Client: The target is a DUF739 domain-containing protein: MDYDLLKVKMKKNKVTYETMAKLLGLTLNGFANKINRTNSSGFYVDEANLIRQKLNLSQEEAFTIFFNN
The starting nanobody, numbered sequentially, is: QVQLVESGGGSVQAGGSLRLSCAASGNTSSLYLMGWFRQGPGKEREGVASIFTSDGSAYYTDSVKGRFTISQDNAKNTIYLQMNSLKPEDTAMYFCAGLGKYSYVSANMANADYWGRGTQVTVSS

Folding the sequences together gives this model.
Amino acid sequence: MDYDLLKVKMKKNKVTYETMAKLLGLTLNGFANKINRTNSSGFYVDEANLIRQKLNLSQEEAFTIFFNN
Amino acid sequence: QVQLVESGGGSVQAGGSLRLSCAASGNTSSLYLMGWFRQGPGKEREGVASIFTSDGSAYYTDSVKGRFTISQDNAKNTIYLQMNSLKPEDTAMYFCAGLGKYSYVSANMANADYWGRGTQVTVSS
């Protein structure tokens, strides 16, 4: 639910929206819609798996981003 | 089409342990995220633990961290929930759930593609 931490981690790792969108096979607008919660469903399982690996998220960070509501 | 069957539920005294199993059959290669949910009497269903089947990375709700461990045996298409230091508050029907790779991740996996029928866990004081 809280994608604000995801935005912080992307900035810290210098991963742009463009880079992440390409990784996920999304358009820039498609990625922006997901991370900004303009789509109520958020990320697919496949996308979450790729994001956590790309950013080397800890268990706690990944839980906060994808599983904490 | 995937079928999930839970086993290992039962009654135990507080402080005890139980190990739940969830066997998957059918098109099991489609399962990308699996997990355990529970629902106590008169309560909302809540997520307990989840695991990415690709590398075994596991995630837990705060109330079970340090007490419960989710694991997998890919050769048997089975996930497990080892529940230690059980408390009466852990009393619930426990459900196995599965998500395909194009299903949305949610905090509770409430929109899981596949659900088992559940196995009862009762923890007496």

Consultant: All structures and binding effects here are computed, and none has been tested experimentally.

Client: Binder Y32 rests on target D46, while binder Y102 grazes target Y44 and D46. Does Y32E+Y102W bind better or worse than the start?

Consultant: Neither; predicted binding is about the same, so the start remains our reference. E32 still meets target D46 and W102 lies against target Y44, a modest change in contacts.

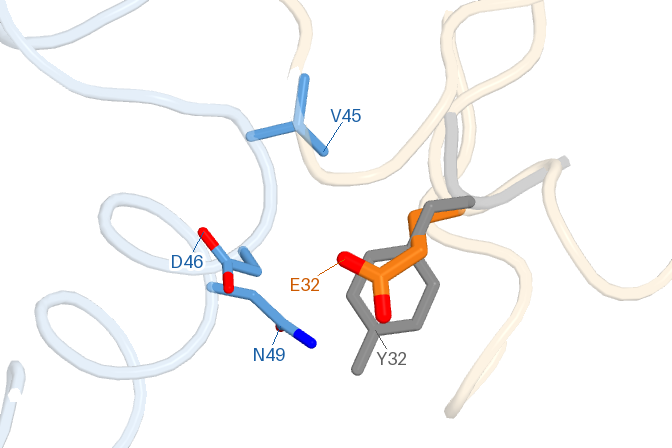
Y32E near target V45, D46 and N49, with the old side chain gray, the new one orange and target residues blue. The close-ups each come from a single predicted structure, whose polar contacts are dashed; the discussion ignores those that don't recur across predictions.

Client: Would F52W+V105S improve on the reference? F52 touches target N49, R52 and F67. V105 pairs backbones with target F43 and touches V45, F66 and F67.

Consultant: Yes, a predicted improvement, and this becomes the reference. The larger W52 adds target V45 and A48 and hydrogen-bonds to Q59. S105 gives up target V45 but adds a hydrogen bond to the F43 backbone. Either swap could be responsible, and together they seem to outweigh the hydrogen bonds lost at binder S57 and A58.

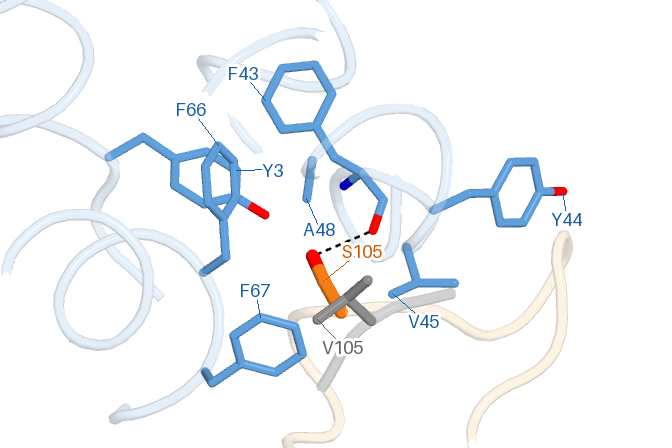
V105S among target F43, V45, F66 and F67.

Client: K101S+Y102S: gain, loss or wash? In the reference, these CDR3 residues lean on target D46 and Y44, respectively.

Consultant: A predicted loss. S101 still reaches target D46, but S102 hardly meets Y44. Removing lysine's positive charge beside an aspartate may contribute.

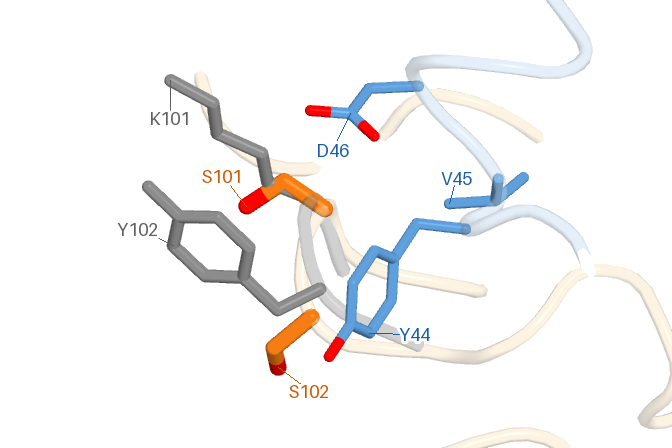
K101S+Y102S beside target Y44, V45 and D46.

Client: Would skipping Y32F+A58N mean missing a better binder? Y32 now contacts target V45 and D46, and A58 only brushes target Q59.

Consultant: No, predicted binding declines. Both new residues keep essentially the same contacts, which leaves the decline unexplained.

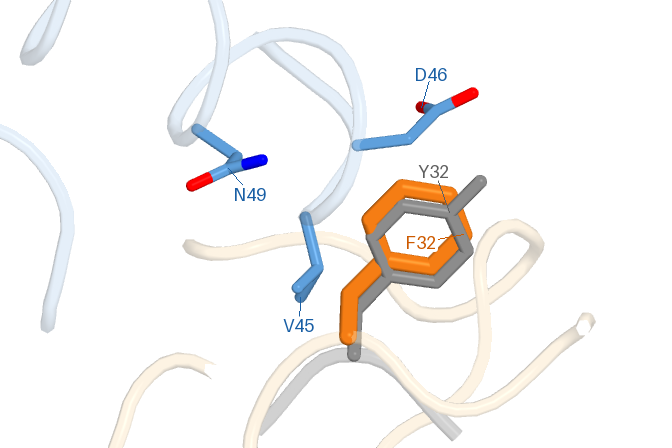
Y32F near target V45, D46 and N49.

Client: How would binding shift with S50A+Y59T? In CDR2, S50 touches target F63, and Y59 lies across target Q59, E60 and F63.

Consultant: It would likely weaken sharply, and no reliable bound arrangement emerges. Threonine cannot cover as much helix surface as tyrosine, a plausible but unisolated cause.

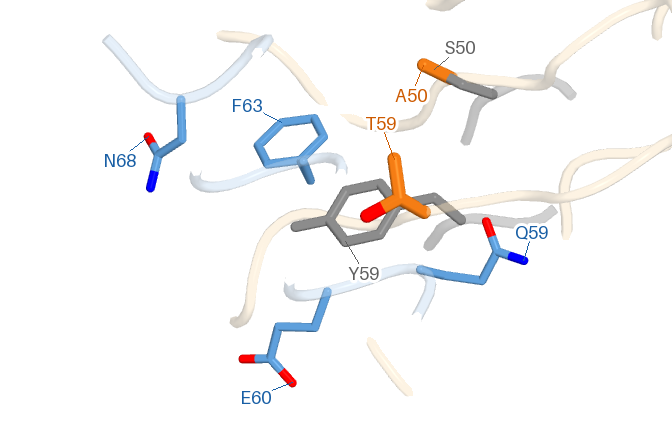
S50A+Y59T near target Q59, E60 and F63.

Client: Is L33R+Y59R harmful or helpful? L33, in CDR1, sits against target F63 and F67, and Y59 again spans target Q59, E60 and F63.

Consultant: Very harmful in the prediction, with no trustworthy placement of the binder. Two positive charges probably suit that greasy phenylalanine patch poorly.

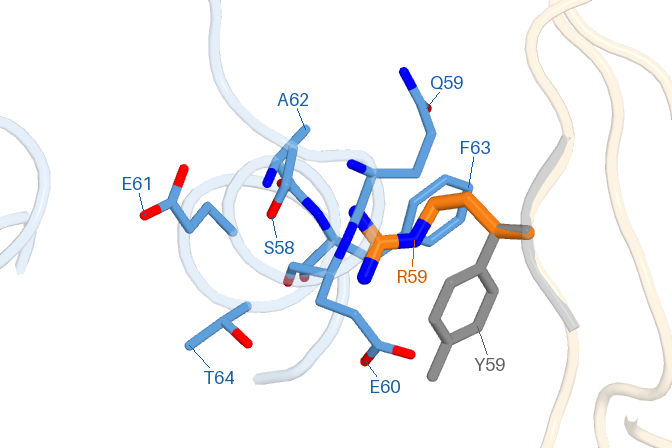
Y59R laid onto the earlier design's pose, near target Q59, E60 and F63.

Client: Should I order D55L+S57D for tighter binding? D55 forms a salt bridge with target R52, and S57 touches target Q59.

Consultant: Predicted binding is far worse, and the complex is too uncertain to read. Leucine cannot make that salt bridge, and an aspartate two positions along apparently does not compensate.

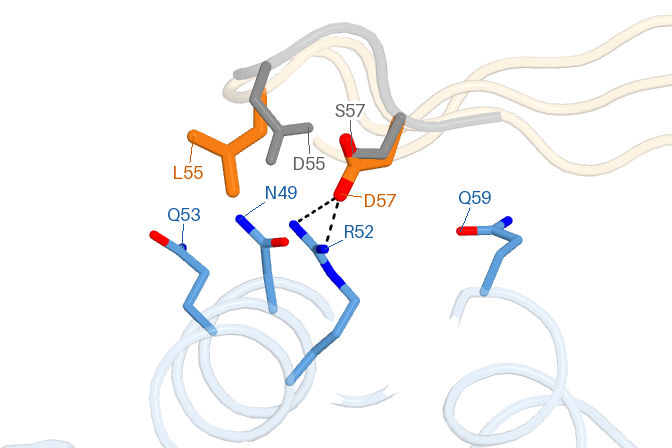
D55L+S57D near target R52, Q53 and Q59.

Client: Would K101N+S103V be an upgrade? K101 rests on target D46, and S103 shares a backbone hydrogen bond with target V45.

Consultant: No, a major predicted setback, without a dependable binding mode. Losing the lysine or disturbing the backbone pairing could each matter.

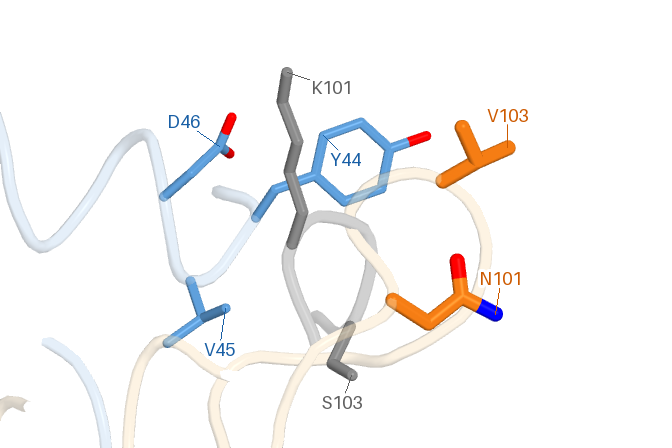
K101N+S103V laid onto the earlier design's pose, beside target Y44, V45 and D46.

Client: Gain, loss or wash for L33V+K101H? L33 contacts target F63 and F67, and K101 contacts target D46.

Consultant: A large predicted loss. H101 stays on target D46, but V33 only skims V45 and F67, and binder S54 loses its hydrogen bond to target N49. Valine may be too short to reach both phenylalanines.

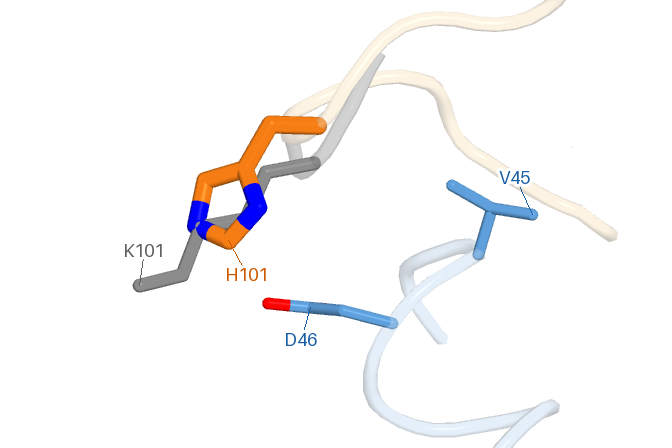
K101H beside target V45 and D46.

Client: Would dropping S103Y+Y104D cost me a better binder? S103 pairs backbones with target V45, and Y104 covers target S41, G42 and Y44.

Consultant: Yes, keep it; predicted binding is far better, making it the reference. Y103 preserves the pairing and adds side-chain contact with target V45. D104 leaves target Y44 but hydrogen-bonds to the G42 backbone. Binder K101 and S105 also gain bonds to the target backbone, while S106 trades one for another, suggesting that the two swaps together seat CDR3 more snugly.

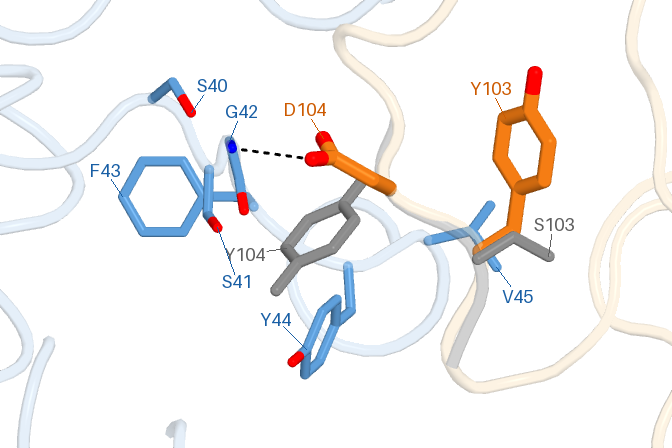
S103Y+Y104D along target S41, G42, Y44 and V45.

Client: What would Y59H+Y103L do to binding? Y59 spans target Q59, E60 and F63, and Y103 holds target V45 through backbone and side chain.

Consultant: It would likely weaken greatly, and the model finds no convincing fit. Both positions may need a large ring, though their effects cannot be separated.

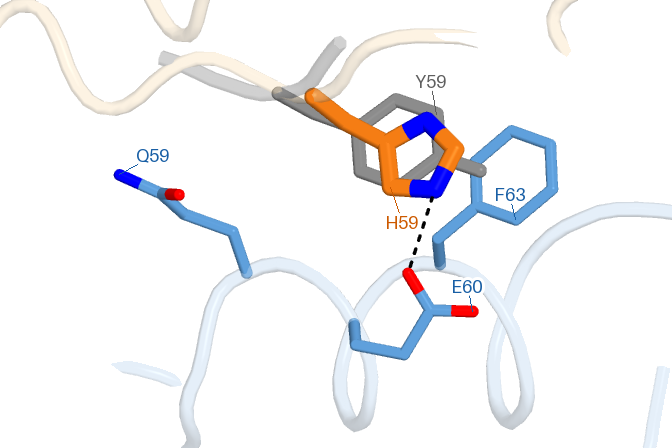
Y59H near target Q59, E60 and F63.

Client: Does S50F+Y102G help or harm? S50 now has no consistent target contact, and Y102 leans on target Y44.

Consultant: It is predicted to help and becomes the reference. F50 meets target F63, a natural aromatic pairing. G102 bonds through its backbone to target D46 as binder K101's backbone bond lapses, and binder S54 gains a hydrogen bond to target R52. Glycine's flexibility may permit this rearrangement, but F50 could equally explain the gain.

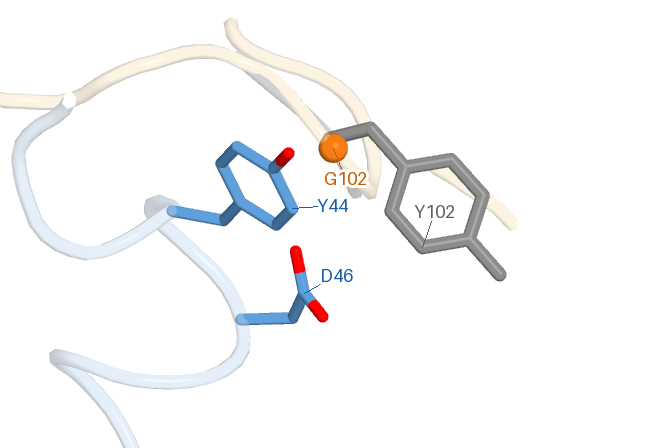
Y102G beside target Y44 and D46.

Client: Does Y32L+S106D bind better or worse? Y32 touches target V45, D46 and N49, while S106 hovers near target M1, R37 and G42, among others.

Consultant: Worse, by prediction. D106 gains a salt bridge with target R37 and contacts with M1 and N68, but L32 misses target N49. Binder S54's bond to target R52 and binder D104's packing against target G42 also go. Those losses may outweigh the new charge pair.

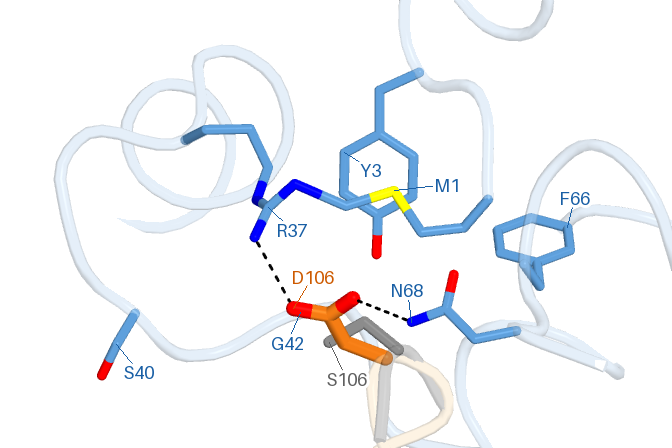
S106D near target M1, R37 and N68.

Client: Would L33Q+D55L improve our hit? L33 contacts target F63 and F67. D55 has its salt bridge to target R52 and a hydrogen bond to Q53.

Consultant: No, a severe predicted setback. Q33 keeps only target F67, L55 merely rests against R52, and binder Y59 slips off target Q59 and E60. Polarity on the oily patch and grease beside the arginine both look like mismatches.

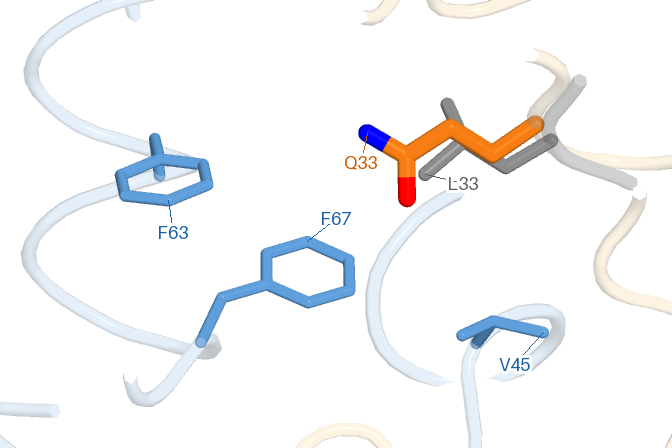
L33Q near target V45, F63 and F67.

Client: Is Y59W+Y103P a gain, loss or wash? The tyrosines contact the target's Q59, E60 and F63 patch and its V45, respectively.

Consultant: A heavy predicted loss. W59 misses target E60. Proline has no backbone NH, and P103 bonds to target Y44 instead of V45. Binder G102 and D104 lose their hydrogen bonds too, suggesting a displaced loop.

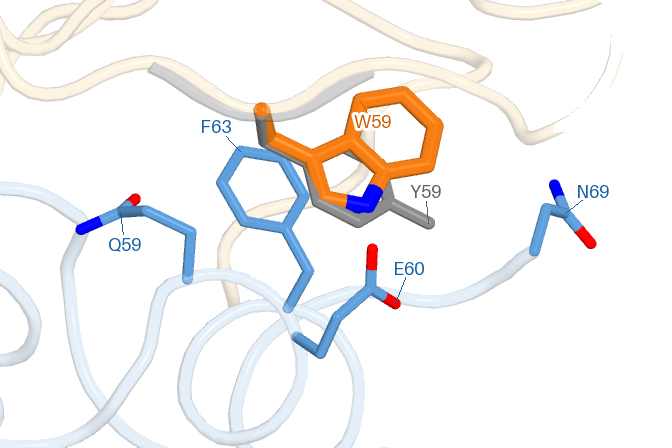
Y59W near target Q59, E60 and F63.

Client: Would I miss a better binder by dropping F50L+Y103H? F50 sits on target F63, and Y103 both bonds to and rests on target V45.

Consultant: No, binding is expected to decline. L50 still touches target F63, but H103 retains only the backbone bond. Binder L33 also loses target F63, and binder S54 its bond to target R52. The smaller side chains probably fill the interface less well.

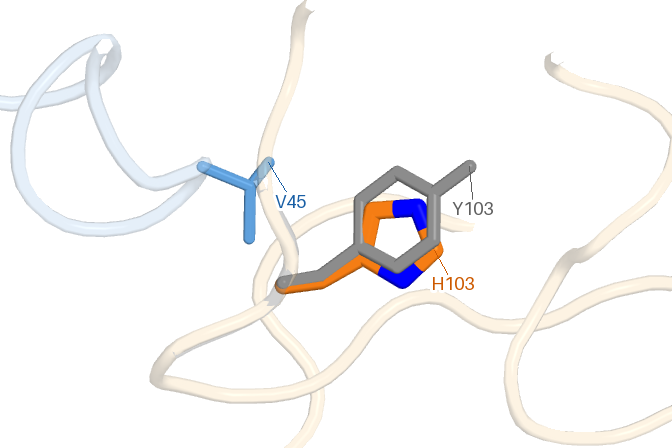
Y103H beside target V45.

Client: Which design comes out best?

Consultant: The one carrying S50F+F52W+Y102G+S103Y+Y104D+V105S, with a confidently modelled interface and far better predicted binding than the start: QVQLVESGGGSVQAGGSLRLSCAASGNTSSLYLMGWFRQGPGKEREGVAFIWTSDGSAYYTDSVKGRFTISQDNAKNTIYLQMNSLKPEDTAMYFCAGLGKGYDSSANMANADYWGRGTQVTVSS

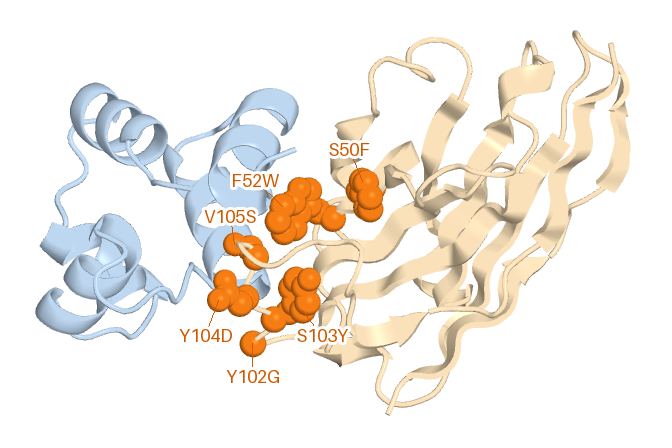
The final complex, with the target pale blue, the binder pale orange and side chains that differ from the start as orange spheres.

Client: What does this target want from a binder?

Consultant: The predictions favor covering target V45, F63 and F67 with hydrophobic side chains: binder L33, F50, W52 and Y59, with Y103 on V45. At the polar rim, they favor binder D55 opposite target R52, binder K65 opposite target E60, and binder Y32 and K101 beside target D46. In CDR3, they favor G102, Y103, D104 and S105 hydrogen-bonding along the target's G42 to D46 stretch.

They disfavor shortening L33 or making it polar, making D55 greasy, replacing Y59 or K101, and putting valine, leucine, histidine or proline at 103. Every swap came in a pair, so each single-position preference remains an inference.